Mutating a nanobody against ribosomal protein bS18

The target is small ribosomal subunit protein bS18: MPPRKLDRKPQKPRPNPLDQAKITYIDYKDTDLLRKFISDRGKIRSRRVTRITAQQQRQVSRAIKNAREMALLPYVSK

The starting binder is a nanobody (VHH): QVQLVESGGGLVQPGGSLRLSCAASGFEFKKYRMNWVRQPPGKGLEWVSDISSTGSLTTYVDSVEGRFTIIRDNDKKMVYLQMTSLKTEDTAVYYCAKDSGSFDDDDFDHEGQGTQVTVSS

Modelled complex:
């Protein structure tokens, strides 16, 4: 894979989206919020991409798993 | 093929307003997070804002929070950046960028040609 141009990669990390939105409670029924943390194949995105704290990631992961069990979100697709 | 076309840039005085537009085609627009990034003259690329696939969650770089608003229209496949209280530091080429959707990659897989915004007294 050819290397990317340096000028095509943002220099600074993006802010924590949950902190910026002042979201402290992760509702498993809010699938629009949860989908921000899910890849296009349905996997929970890594903290490297989500840019949230370890505690927040655990809350989001738990909510996604609950949403899957309640058939509000799909499981991982191939 | 994926295409993103930015427009709406121009010359404006400090304190002024502009609304940038991005027309998207060639992919399932409503499924992807969309971004605005910018490149000031002689500097590297700076991420500005993103918006979730439905539009319900938006995030901004600190320097523009409260002044810029990212909006999307999934029916028209458009992304907008409403800019107010513009400063000379906002001078840059602005690019609309599609999120890759990847589990472990925060790169953009496509971006447009850009639109120039110049804030000068």
């Amino acid at each position: 894979m050819p290397p990317r141009k340096l000028d095509r990669k943002p220099q600074k990390p993006r802010p924590n989206p949950l902190d910026q939105a002042k979201i402290t409670y992760i509702d498993y029924k809010d699938t629009d919020l949860l989908r921000k943390f899910i890849s296009d194949r349905g996997k929970i995105r890594s903290r490297r991409v989500t840019r949230i704290t370890a505690q927040q990631q655990r809350q989001v992961s738990r909510a996604i798993k609950n949403a899957r069990e309640m058939a509000l979100l799909p499981y991982v697709s191939k | 093929q994926v295409q993103l076309v930015e427009s709406g840039g121009g010359l404006v005085q400090p304190g002024g307003s502009l609304r940038l537009s991005c027309a998207a085609s060639g992919f399932e627009f409503k499924k992807y997070r969309m971004n605005w990034v910018r490149q000031p003259p002689g500097k590297g690329l700076e991420w500005v804002s993103d918006i979730s696939s439905t539009g319900s969650l938006t995030t901004y770089v600190d320097s523009v929070e409260g002044r810029f608003t990212i909006i999307r229209d999934n029916d028209k496949k458009m992304v907008y950046l409403q800019m107010t209280s513009l400063k000379t530091e906002d001078t840059a080429v602005y690019y609309c960028a599609k999120d890759s959707g990847s589990f472990d990659d925060d790169d953009f897989d496509h971006e447009g040609q850009g639109t120039q915004v110049t804030v000068s007294s």

The site spans helices and loops and is rich in basic residues. At the outset, binder D50 forms salt bridges with target R14 and K36, while binder D99, D106 and E111 pair with target R45, R51 and R8, respectively. Binder W47 rests against target P10, R14 and P15, and binder F103 lies along target residues K43 to S46. Numbering runs sequentially along each chain and follows no antibody scheme.

Every structure and outcome here is computed, and nothing has been measured. Each trial mutates the incumbent, the best design so far.

Trial 1. Owing to S52T, the complex is predicted to strengthen. Serine has no steady contact with the target, whereas threonine packs against target K36. The added methyl group probably finds the hydrocarbon stem of that lysine, a useful surface even on a charged residue. Although binder F103 loses its packing against target R45 and S46, the variant becomes the incumbent.

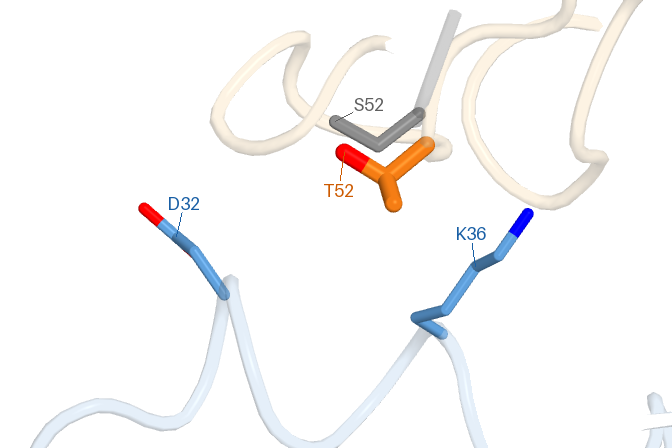
S52T is shown with the old side chain in gray, the new one in orange, and target D32 and K36 in blue. Dashes in these pictures mark polar contacts in a single prediction; only those that persist from model to model count as bonds in the text.

Trial 2. Following D106N, the modelled complex is about equally stable. Aspartate forms salt bridges with target R14 and R51 and touches V49. The neutral asparagine gives these up, but hydrogen-bonds to target R14 and rests against P10. New hydrogen bonds from binder residues 52 to 54 to target D32 may help offset the losses. The incumbent keeps D106.

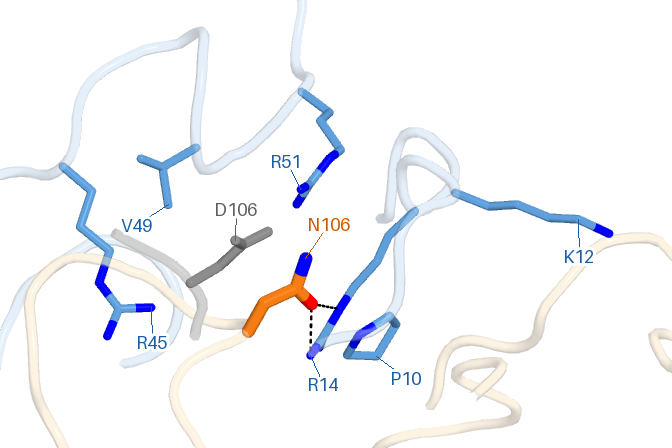
D106N is shown with target P10, R14, V49 and R51.

Trial 3. For the variant with R33Q and T52E, the interface is predicted to bind worse. In the incumbent, R33 hydrogen-bonds to the target backbone at R35 and I38, and T52 leans on target K36. The variant cannot be placed reliably, so its contacts are unknown. Making the binder more negative evidently does not guarantee a gain at this basic site, though neither mutation can be blamed alone. Both are dropped.

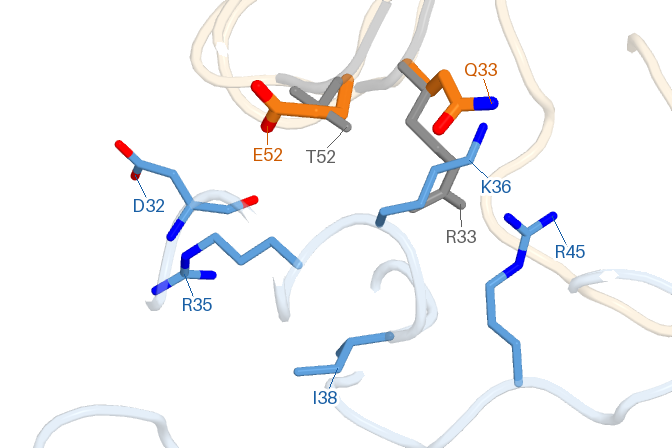
R33Q and T52E are laid onto the earlier design's pose beside target D32, R35, K36, I38 and R45.

Trial 4. The predicted binding outcome for L57S, compared with the incumbent, is a large loss. Leucine packs against target K36, and the serine variant has no dependable pose. A short polar side chain probably cannot supply the nonpolar surface that leucine offers here. L57 stays.

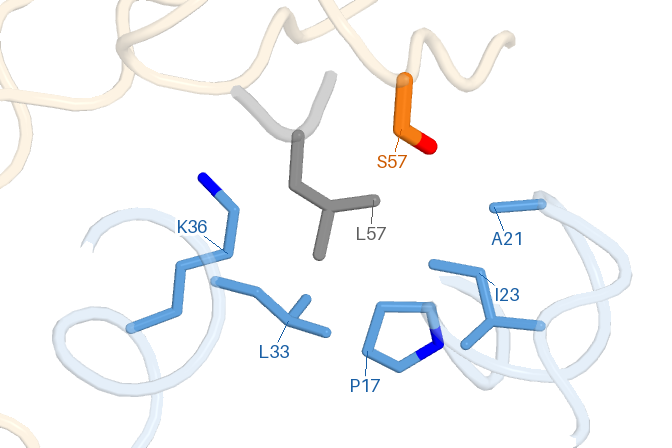
L57S is shown with target I23, L33 and K36.

Trial 5. Owing to N35W, the computed complex weakens. Binder N35 only grazes target R14, and with tryptophan the binding arrangement becomes uncertain. The large ring may crowd the interface or disturb the nanobody itself, since a light contact need not mean spare room. The mutation is discarded.

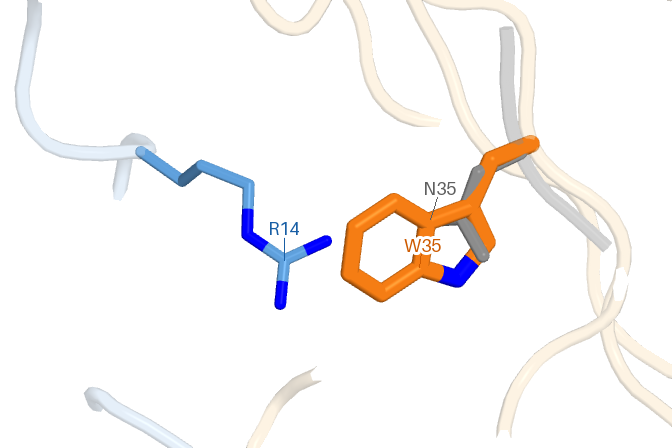
N35W is shown beside target R14.

Trial 6. Following D106M, the complex is predicted to be far less stable. Methionine cannot reproduce the aspartate's salt bridges to target R14 and R51, and no reliable pose emerges. Because neutral asparagine is tolerated, lost charge alone is an unlikely explanation. Greater length or the lack of a polar group is more plausible. D106 remains.

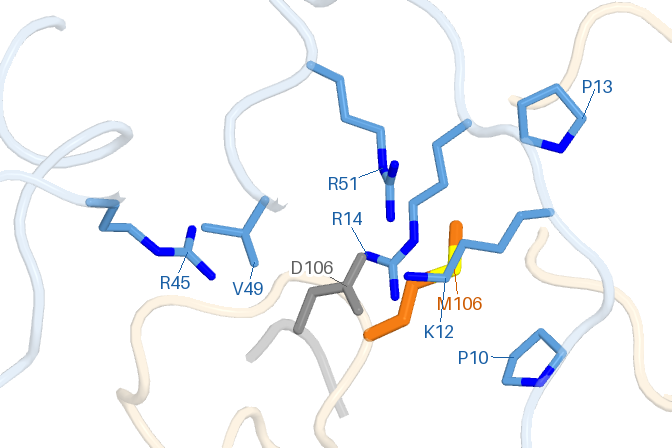
D106M is overlaid on the earlier design's pose near target R14, V49 and R51.

Trial 7. For the D106W variant, the interface is expected to bind far worse. A bulky ring replaces the compact aspartate that contacts target R14, V49 and R51, and the variant's placement is again unresolved. Together with methionine, this suggests that the position has little room for large hydrophobic residues. The incumbent stands.

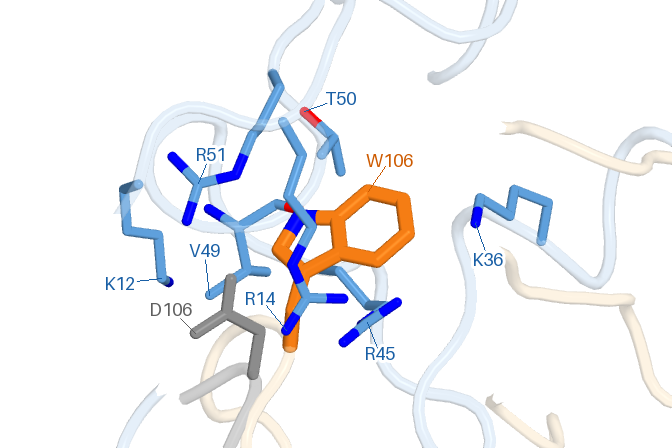
D106W is overlaid on the earlier design's pose near target R14, R45, V49 and R51.

Trial 8. Against the incumbent, the computed binding outcome for S100N is a wash. Serine and asparagine each just brush target D40, so exchanging one small polar residue for another appears to give the target nothing new. S100 is retained.

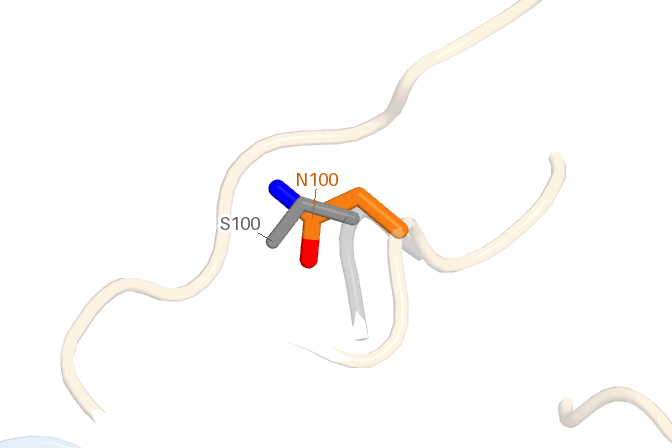
S100N is shown with no target residue near enough to draw.

Trial 9. Owing to S56N and L57Y together, the modelled complex strengthens. Where leucine meets target K36, tyrosine spreads across target I23, D30, D32 and L33 and hydrogen-bonds to D30. A ring tipped with a hydroxyl plausibly suits this mixed nonpolar and acidic patch. Binder position 56 loosens its contact with target D32, while binder D105 gains a backbone hydrogen bond to target R45. The two mutations are not tested separately, and both enter the incumbent.

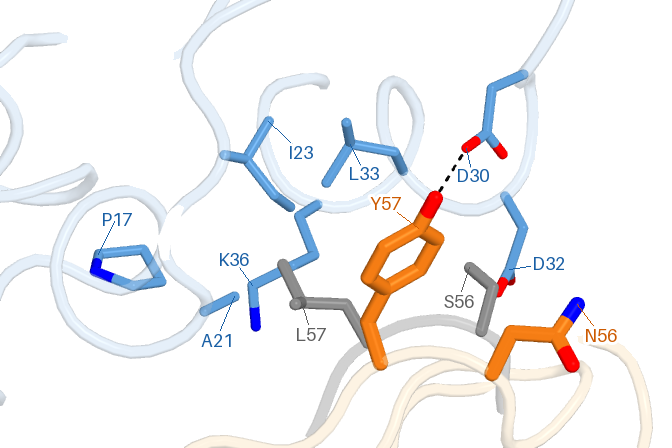
S56N and L57Y are shown with target I23, D30, D32, L33 and K36.

Trial 10. Following T54Q, the predicted complex is more stable. Both residues pack against target D32, but the hydrogen bond to it now involves the backbone, and binder S53 and N56 gain backbone hydrogen bonds to the same aspartate. The benefit may come from the whole loop settling around it, outweighing a few lost contacts, such as that of binder L45 with target K9. Q54 is carried forward.

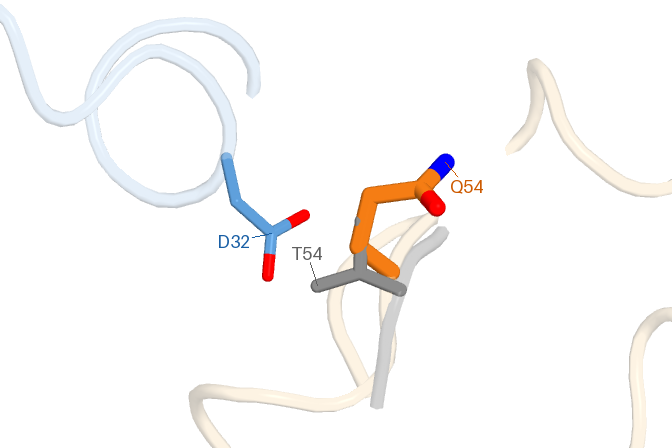
T54Q is shown beside target D32.

Trial 11. For the T52H variant, the interface is predicted to bind far worse. By now T52 both hydrogen-bonds to target D32 and packs against target K36. The histidine variant yields no trustworthy pose, and its ring may be too large for a place that threonine fills well. T52 stays.

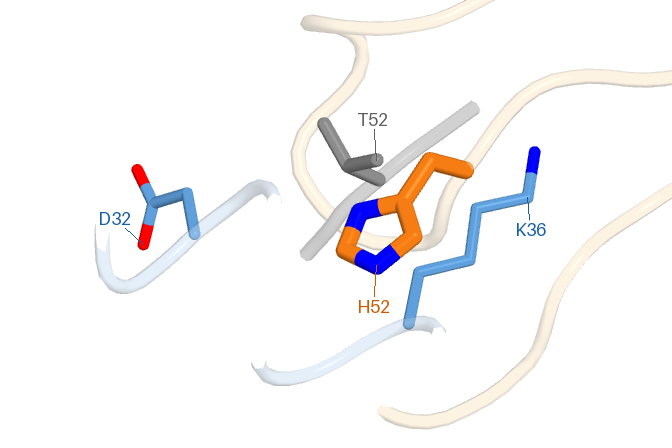
T52H is shown with target D32 and K36.

Trial 12. The expected binding outcome for D106T, relative to the incumbent, is about even. Aspartate's salt bridge to target R51 gives way to threonine packing against target R14 and V49. As with asparagine, a compact polar residue seems sufficient even without a charge. With no gain, D106 is kept.

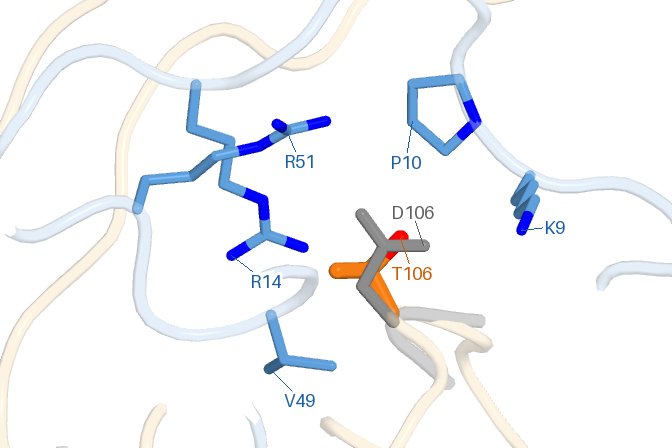
D106T is shown with target R14, V49 and R51.

Trial 13. Owing to T59M, the complex is predicted to weaken greatly. Threonine touches target P17, whereas methionine reaches target P15, P17 and Q20, and binder E65 loses its contact with Q20. These changes do not readily explain so large a loss, and they show that touching more residues need not improve a design. The incumbent keeps T59.

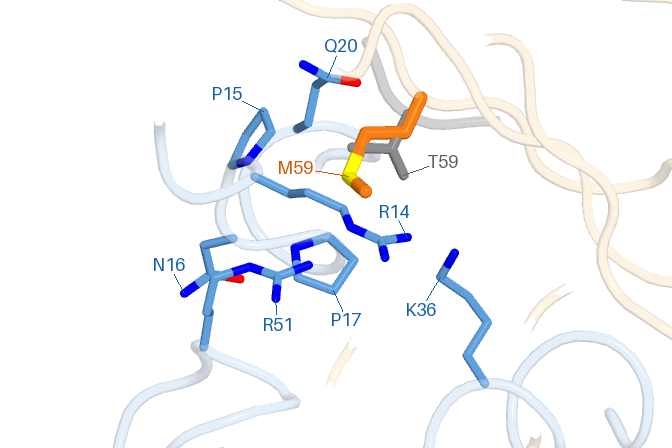
T59M is shown with target P15, P17 and Q20.

Trial 14. Following D107Y, the computed complex is about as stable as before. Either side chain lies against target K9, suggesting that this contact is undemanding about size and charge. Neighboring binder D106 regains a salt bridge to target R14 and packing against V49, without a net benefit. The mutation is not adopted.

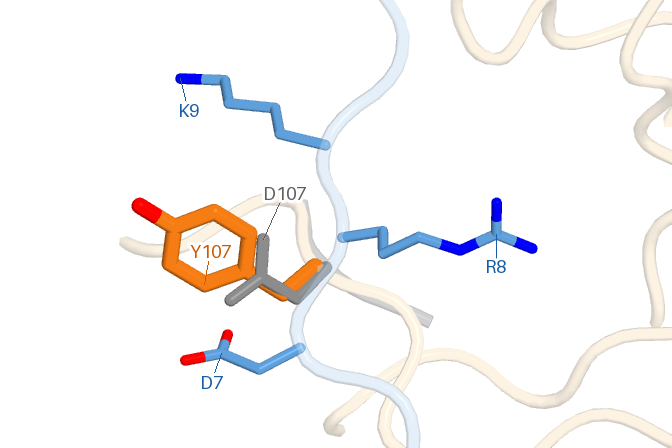
D107Y is shown with target D7, R8 and K9.

Trial 15. For the variant with Y57L and D105S, the modelled interface binds far worse. Leucine returns to target K36, giving up tyrosine's contacts with target I23, D30 and L33. Serine loses the aspartate's salt bridge to target K9 and its backbone hydrogen bond to target R45. The binder loop's hydrogen bonding to target D32 also thins. Either mutation, or both, could be responsible, and neither is kept.

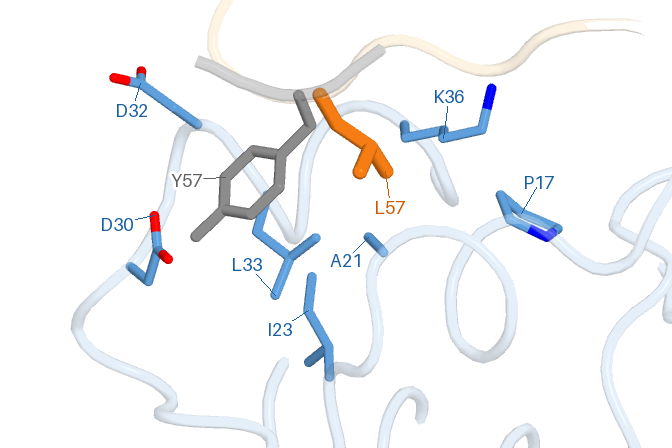
Y57L is shown with target I23, D30, L33 and K36.

Trial 16. The predicted binding outcome for T52H with T59L, set against the incumbent, is a large loss. Histidine presses against target D32, R35 and K36 and bonds to the backbone of D32, while binder R33 loses its hydrogen bond to the backbone of target R35. Leucine, like methionine earlier, spans target P15, P17 and Q20. T52H is already very costly alone, so the effect of T59L remains unknown. Both threonines stay.

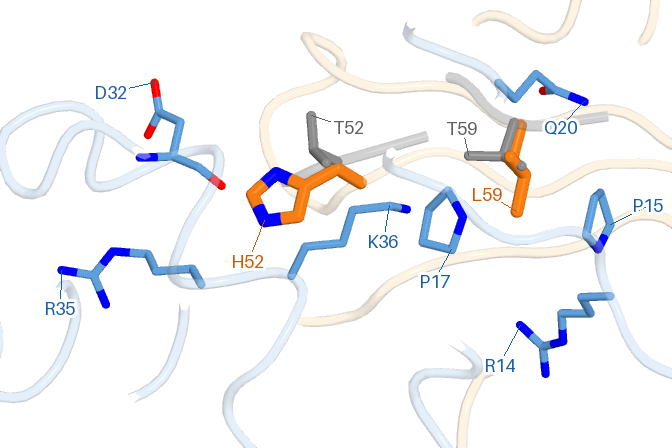
T52H and T59L are shown with target P15, P17, Q20, D32, R35 and K36.

Trial 17. Owing to F29D, the complex is predicted to strengthen. Neither residue makes steady contact with the target, so the effect is presumably indirect, perhaps through loop shape or a more negative charge facing a basic protein. Binder K31 now packs against target R35 despite their like charges, and binder D106 pairs with target R14, while binder D107 and F108 lose some packing. The contacts leave the cause open, and the variant becomes the incumbent.

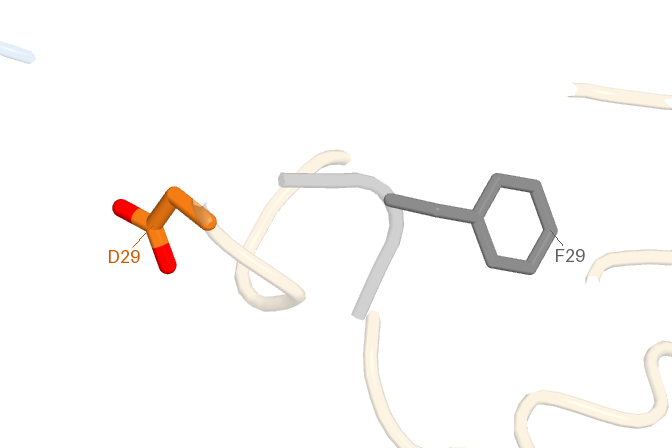
F29D is shown with the old binder laid onto the new pose and no target residue near enough to draw.

The best design carries F29D, S52T, T54Q, S56N and L57Y. It is predicted to bind far better than the starting nanobody, and its interface is modelled with confidence.

Its sequence is: QVQLVESGGGLVQPGGSLRLSCAASGFEDKKYRMNWVRQPPGKGLEWVSDITSQGNYTTYVDSVEGRFTIIRDNDKKMVYLQMTSLKTEDTAVYYCAKDSGSFDDDDFDHEGQGTQVTVSS

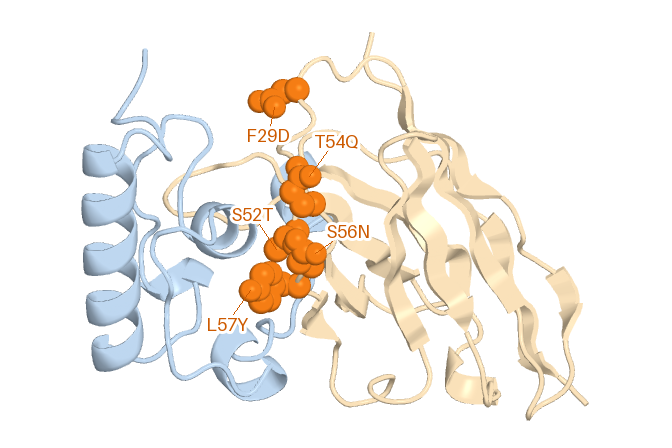
The final complex is shown with the target in pale blue, the binder in pale orange, and side chains that differ from the start as orange spheres.

For this target, the predictions favor a binder loop that surrounds target D32 with hydrogen bonds and covers the patch beside it. That means a compact threonine at 52 against target K36, glutamine at 54, and asparagine at 56 together with tyrosine at 57, which reaches target I23, D30 and L33. Away from direct contact, they prefer aspartate to phenylalanine at binder position 29.

The rest of the modelled interface combines packing by binder L45, W47 and F103, none of them varied here, with acidic binder residues such as D50, D99, D105 and E111 facing the target's arginines and lysines. At binder position 106, a small polar side chain appears to matter more than charge, and positions 100 and 107 each tolerate the one substitution tried. The predictions disfavor histidine at 52, serine at 57, methionine at 59, tryptophan at 35 and large hydrophobic residues at 106.